# Fitting a nanobody to an acidic helix and strand edge

How can a binder grip a surface crowded with carboxylates, which are costly to pull away from water? This site on an antibiotic biosynthesis monooxygenase from an unclassified Sulfurospirillum posed that problem, mixing acidic side chains with hydrophobic patches and exposed strand backbone.

Target sequence: MSVAVVATLRAKDAYVSELAALTAKLHDMTHKVDEGFLRYDLYSQSSDKNAFIFLESWESQEALEKHLNALHVKEFQAKIEHMIEDSEIKITDI

Starting nanobody: QVQLVESGGGLVQAGGSLRLSCAASGSTSDIASVGWYRQAPGKERELVAAILLGDGNIYYADSVKGRFTISRDNAKNTVYLQMNSLKPEDTAVYYCAALTSRRIQYYWGQGTQVTVSS

Predicted structure:
Amino acid sequence: MSVAVVATLRAKDAYVSELAALTAKLHDMTHKVDEGFLRYDLYSQSSDKNAFIFLESWESQEALEKHLNALHVKEFQAKIEHMIEDSEIKITDI
Amino acid sequence: QVQLVESGGGLVQAGGSLRLSCAASGSTSDIASVGWYRQAPGKERELVAAILLGDGNIYYADSVKGRFTISRDNAKNTVYLQMNSLKPEDTAVYYCAALTSRRIQYYWGQGTQVTVSS
């Protein structure tokens, strides 16, 4: 049973450029080291520079859980904690 | 800020049963999922069972399907793992973990030892 994920991050104004770099690095590292994703796409918009959106699908909840607990994700979460106003994840079975 | 406390572990003979409890406190309204993980000596931590608290969808690892049941009691903010037909291979420290939907983060309990003797 695959799962779909929408994760959003909203940067504080002072950290928009730094968060853009860090989210791009997370995207690239996920594609290099994680297994079991069917989609892992990062989006941002020039009209709303503070918002960063990951659209993901994973072949199983186990694959998603392994990703969310991986070192590169934990390191990312620790680095960005003071840079964001908010973040949200929605997980849906497909 | 979610705190998780596991209980219910112990020593049991093969074929026996245990029920683990994971009591959540703090900012529990934002919990999106609760999972049970286990780690045997010399092995990586593995996901055993999980429940999505929104729609109630449940995952089980293949090794425990038909033997383990995850359930929840929203009034007590507690998730349970009923473990039946236990095998020596089920021996591990069992952890519960909660993923929050806001400020996306995992919170972990301290673990509870389950030992299944042959």

Initially, the binder's CDR3 ran along target S87 to I89, while its CDR2 and framework met the helix bearing target Q61, E62 and E65. Each mutant was made from the best design so far, called the parent, and compared with it. All structures and binding effects were computed rather than measured, and may be mistaken.

## 1. A50P

Binder A50, in CDR2, only grazed target Q61. Proline here was expected to weaken the complex and was dropped. No reliable pose emerged, perhaps because proline removed a backbone NH and strained the local fold.

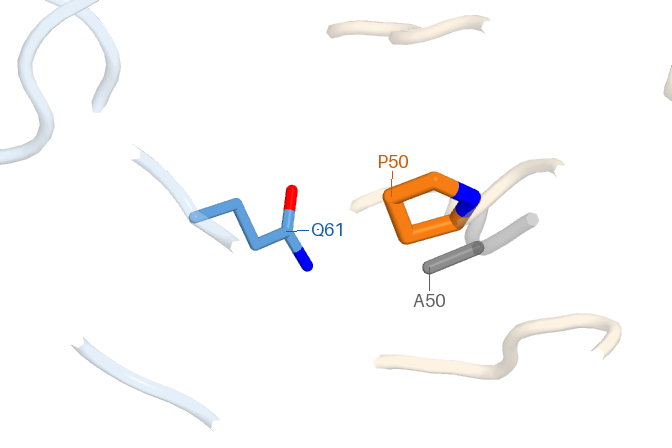
A50P beside target Q61, with the old side chain gray, the new one orange and target residues blue. In every panel, a dashed line is a polar contact in that particular model; the discussion ignores those that don't recur across predictions.

## 2. R102G

Binder R102, in CDR3, formed salt bridges with target D86 and E88 and rested against E88. With glycine in place, predicted binding was worse, so the parent stayed. The mutant could not be placed with confidence. Losing the side chain probably both removed packing and loosened the loop.

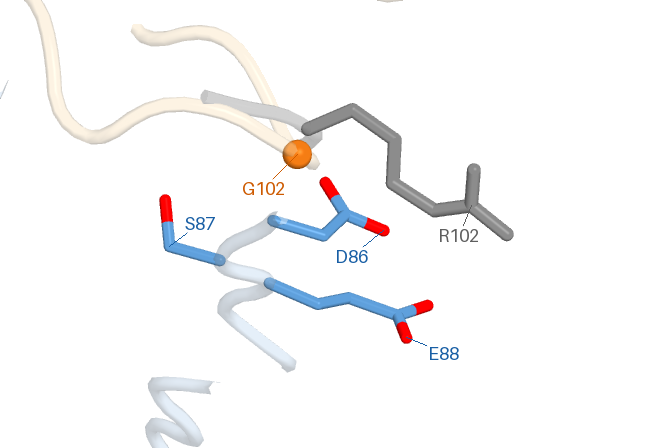
R102G laid onto the parent's pose, with target D86, S87 and E88.

## 3. Y106H

Binder Y106, in CDR3, hydrogen-bonded to target E65 and lay against L68 and N69. The prediction for Y106H was a loss, and tyrosine was retained. The new contacts were uncertain, but the shorter histidine may have reached target E65 less well.

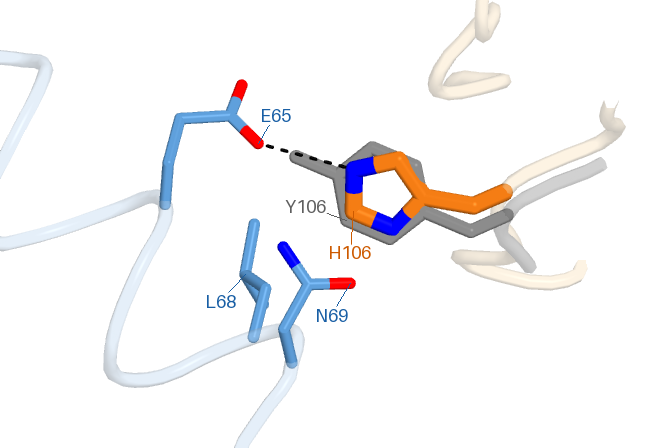
Y106H with target E65, L68 and N69.

## 4. T100L

Binder T100, in CDR3, made only glancing contact with target I89. Modelled binding deteriorated after T100L, which was discarded. There was no dependable pose, and that faint contact did not explain the loss.

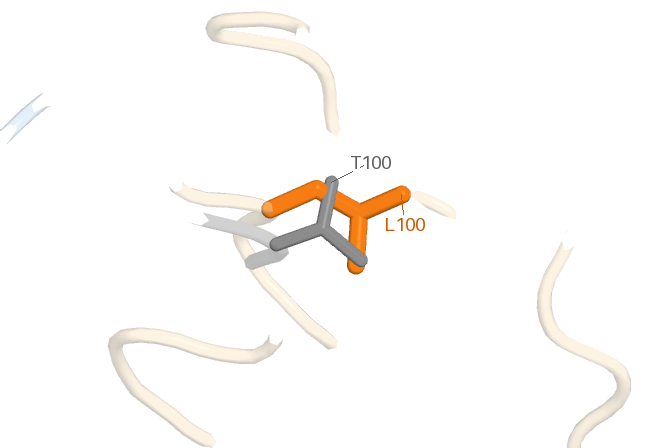
T100L, with no target residue close enough to draw.

## 5. D55S, N57S and R102K

In the binder's CDR2, D55 had no steady partner, while N57 touched and hydrogen-bonded to target D93. Binder R102 paired with target D86 and E88. With these mutations, predicted binding got better, and the mutant became the parent.

Both serines hydrogen-bonded to target D93, and K102 still lay against target E88, without the salt bridges. Binder L52 gained packing against target Q61, while binder L99 lost its contact with target I89. Replacing a carboxylate near target D93 with a hydroxyl may have helped, but no mutation was isolated.

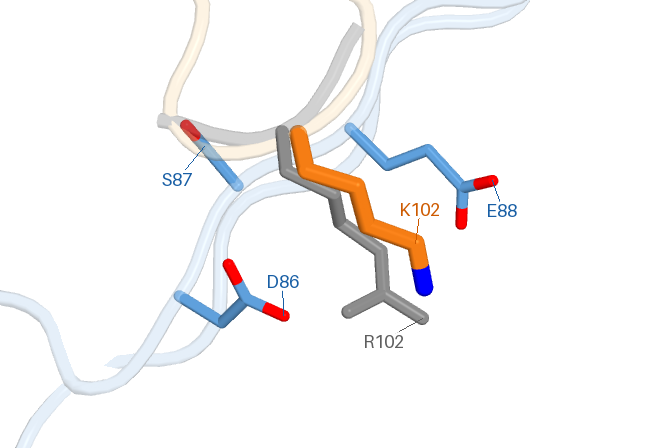
R102K with target D86, S87 and E88.

## 6. S33R

Binder S33, in CDR1, brushed target E65. Computed binding by the S33R mutant trailed that of the parent, which was kept.

Arginine formed a salt bridge with target E65 and a hydrogen bond to Q61. Binder Y37 gained packing against target E65, but hydrogen bonds from binder Y37 to target N69 and binder S55 to target D93 disappeared. Accommodating arginine apparently cost more than the salt bridge returned.

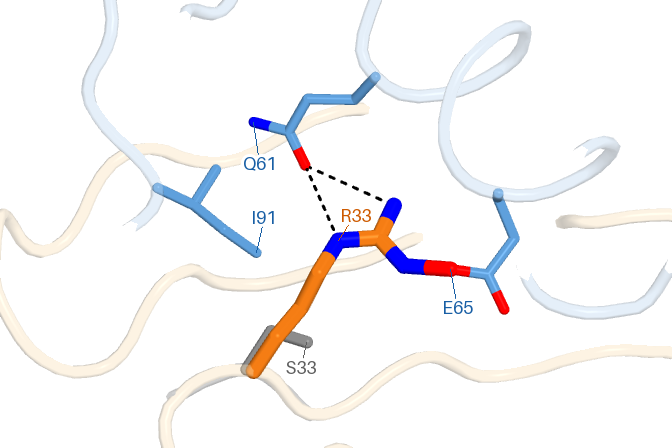
S33R with target Q61, E65 and I91.

## 7. A32I

Binder A32, also in CDR1, had no lasting target contact. Isoleucine was expected to weaken the complex and was not adopted.

It settled against target I89 and I91, but CDR3's contacts shifted. Binder R103 and I104 lost their backbone hydrogen bonds to target S87, while binder K102 gained one and left target E88. Binder I104 and Q105 now touched target Q77. The added bulk may have disturbed the strand pairing.

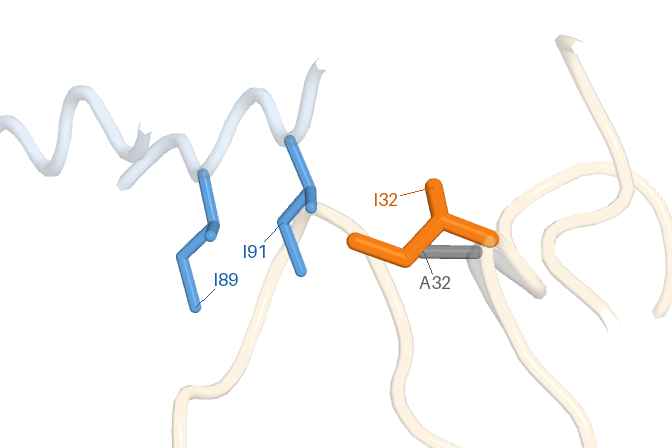
A32I with target I89 and I91.

## 8. L52F, Y59R and Y106F

Binder L52, in CDR2, lay against target Q61 and I91, while binder Y59 and Y106 hydrogen-bonded to target E62 and E65, respectively. With all three replaced, the nanobody was predicted to bind far worse, and the parent stood.

No trustworthy pose was found. Phenylalanine lacked the hydroxyl that had engaged target E65, although either CDR2 mutation could also have contributed.

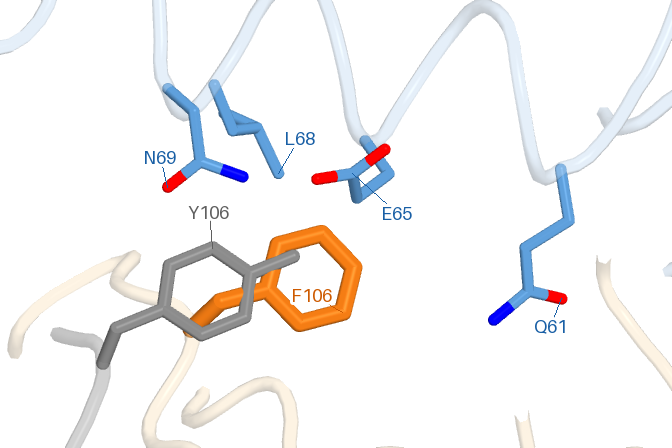
Y106F with target Q61, E65, L68 and N69.

## 9. S55F, S101N and Y106T

Binder S55 and Y106 hydrogen-bonded to target D93 and E65, respectively, and binder S101 paired backbone to backbone with target I89. The computed verdict was a large loss, so none of the mutations was kept.

The binding geometry was unresolved. Phenylalanine could not replace serine's hydroxyl, and threonine was probably too short to reach target E65, but the effects could not be separated.

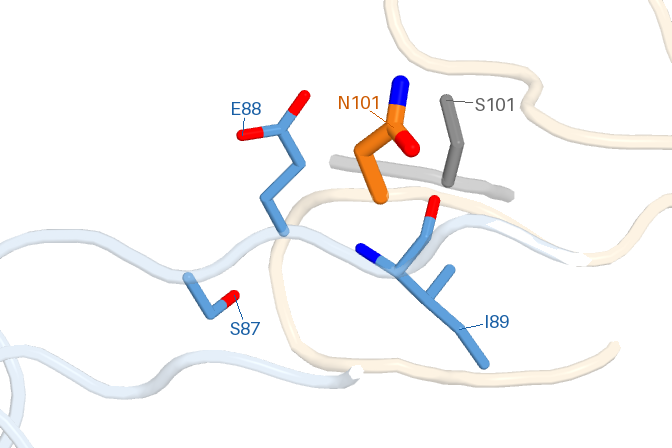
S101N with target S87, E88 and I89.

## 10. I51V, S101T and R103H

Binder I51, in CDR2, skimmed target Q61, and binder S101 paired with target I89. Binder R103 formed a salt bridge with target E81, leaned on I84, hydrogen-bonded to the backbone of E81, I84 and E85, and paired with S87. Predicted binding deteriorated after these mutations, leaving the parent in place.

V51 and T101 kept the old contacts, whereas H103 retained only the backbone pairing. That pointed to position 103, possibly through lost packing against target I84, without proving it responsible.

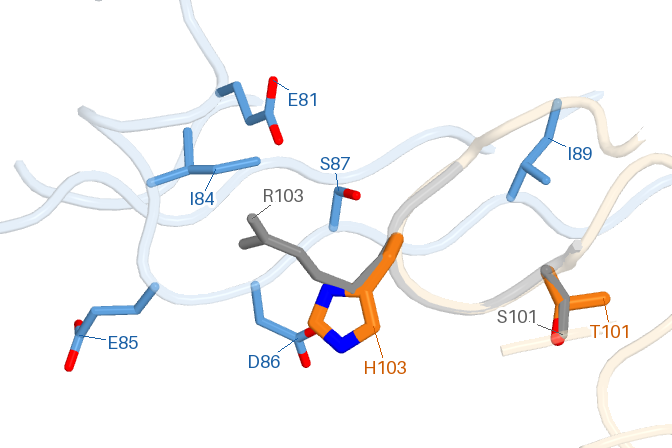
R103H and S101T with target E81, I84, E85, D86, S87 and I89.

## 11. G54E

Binder G54, in CDR2, had no persistent target contact. With G54E, modelled binding stayed about where it was, and glycine was retained. Glutamate found no partner either and presumably faced solvent.

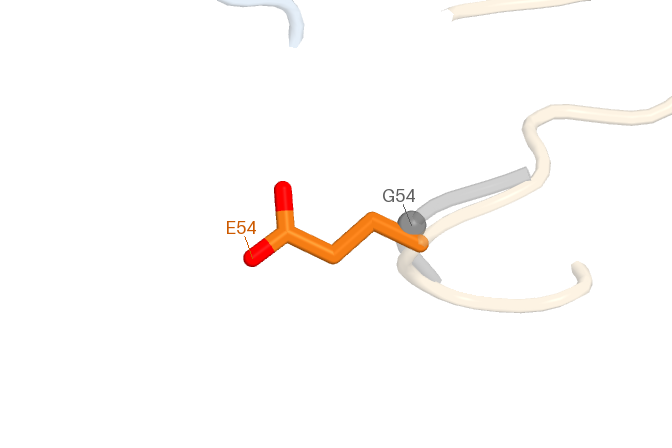
G54E, with no target residue near enough to show.

## 12. L52Y, S55Q and I104S

Binder L52 touched target Q61 and I91, and binder S55 hydrogen-bonded to target D93. Binder I104 covered target S87, E88 and I89, making a backbone hydrogen bond to S87. Predicted binding by this mutant fell far behind that of the parent, and it was set aside.

No convincing pose remained. Serine probably gave up hydrophobic packing, though the two larger CDR2 residues may also have fitted poorly.

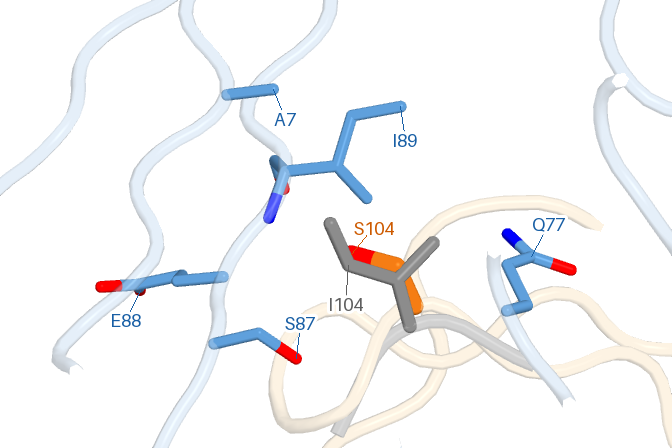
I104S with target A7, Q77, S87, E88 and I89.

## 13. L52T, S101H and R103H

Binder L52 rested on target Q61 and I91. Binder S101 and R103 paired with the target strand, with R103 also engaging target E81, I84 and E85. Together, the mutations were expected to weaken the complex greatly, and they were dropped.

The pose was uncertain. Shorter side chains at 52 and 103 might have sacrificed packing, but histidine at 101 could also have interfered.

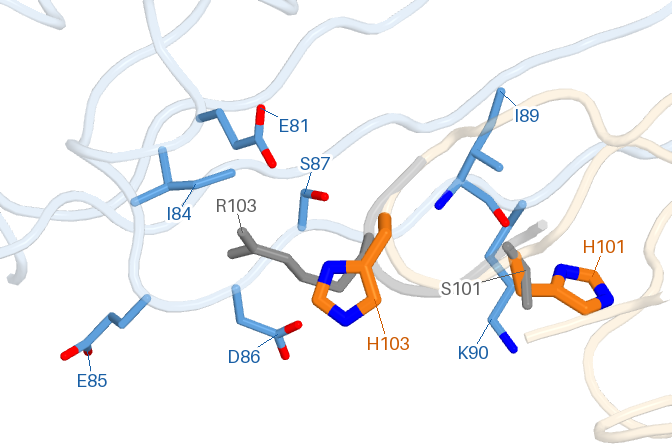
R103H and S101H with target E81, I84, E85, D86, S87, I89 and K90.

## 14. Y106R

Binder Y106 still hydrogen-bonded to target E65 and contacted L68 and N69. With arginine in place, the nanobody was predicted to bind far better, and this mutant became the parent.

R106 formed a salt bridge with target E65, and binder L99 regained its packing against target I89. A long, positively charged donor apparently suited this glutamate well enough to outweigh the ring's lost contacts. Histidine, phenylalanine and threonine had not offered that combination of reach and charge.

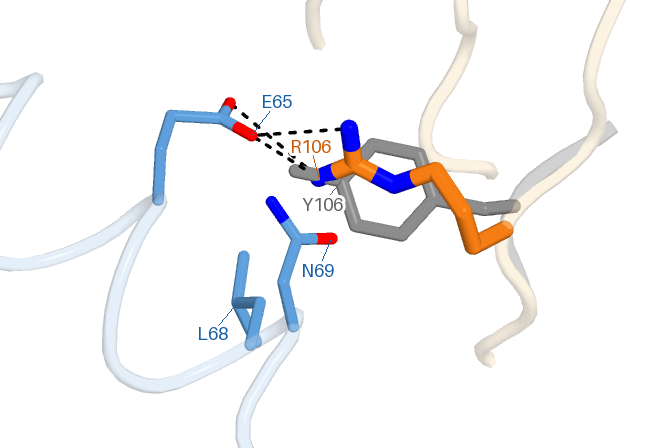
Y106R with target E65, L68 and N69.

## 15. R103M

In this parent, binder R103 lay against target I84, hydrogen-bonded to the backbone of I84 and E85, and paired with S87, but no longer bridged to E81. The prediction for R103M was a gain, and it was carried forward.

Methionine preserved the backbone pairing and nestled against target I84 and D86, while binder L52 gained contact with target T92. A flexible, nonpolar chain likely supplied packing that histidine had not, without arginine's cost of shedding water.

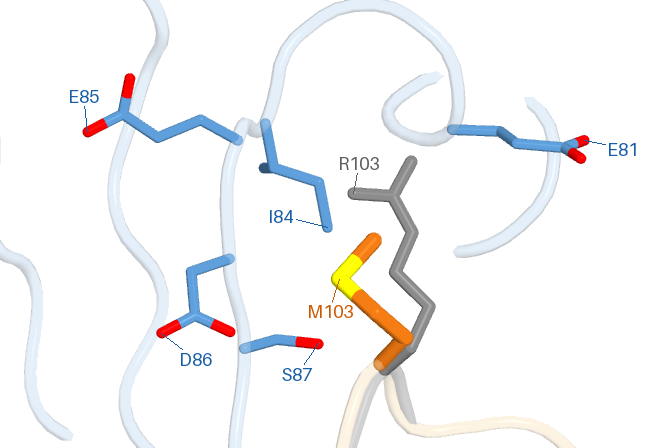
R103M with target E81, I84, E85, D86 and S87.

## 16. T28V, A32I and I58T

In the binder's CDR1, T28 had no stable partner and A32 grazed target I91. Binder I58, in CDR2, scarcely reached target Q61. Computed binding deteriorated sharply after these mutations, and the parent was kept.

No reliable contacts were available to explain this. A32I had been unfavorable alone in an earlier parent, which made it a suspect here.

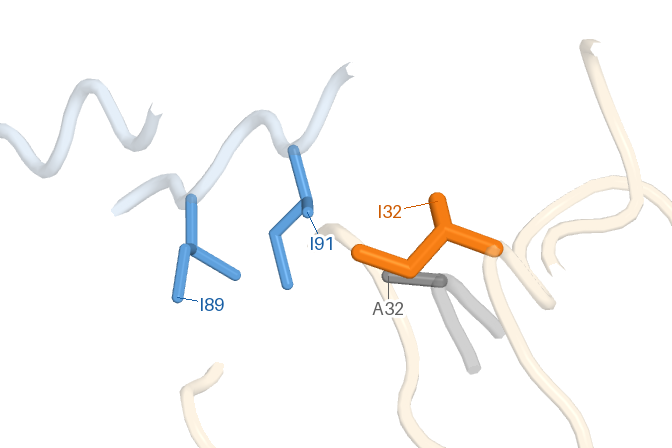
A32I beside target I89 and I91.

## What this target wants from a binder

The best design was mutant 15, carrying D55S, N57S, R102K, R103M and Y106R. It was predicted to bind far better than the starting nanobody, with a confidently modelled interface.

Final sequence: QVQLVESGGGLVQAGGSLRLSCAASGSTSDIASVGWYRQAPGKERELVAAILLGSGSIYYADSVKGRFTISRDNAKNTVYLQMNSLKPEDTAVYYCAALTSKMIQRYWGQGTQVTVSS

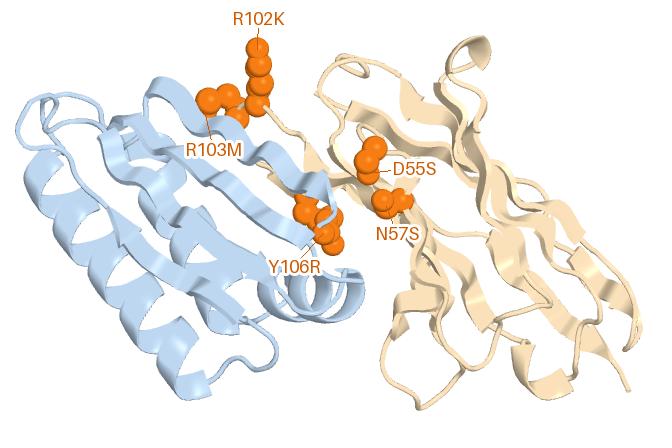
The whole final complex, with the target pale blue, the binder pale orange and side chains that differ from the start as orange spheres.

Along the target strand, the predictions favored CDR3 backbone hydrogen bonds from binder 101, 103 and 104 to target I89 and S87. Side-chain packing accompanied them: leucine at 99, a long chain such as lysine at 102, flexible nonpolar methionine at 103 and isoleucine at 104.

At the helix, they favored arginine at binder 106 facing target E65, with binder Y37 and Y59 supplying hydrogen bonds and L47 and L52 providing packing. Small hydroxyl groups at binder 55 and 57 appeared to suit target D93, though they arrived together with R102K.

The predictions disfavored binder proline at 50, glycine at 102, leucine at 100, histidine at 106 and added bulk at 32 or 33. Despite the site's acidity, they favored added positive charge only where it fitted without displacing neighboring hydrogen bonds.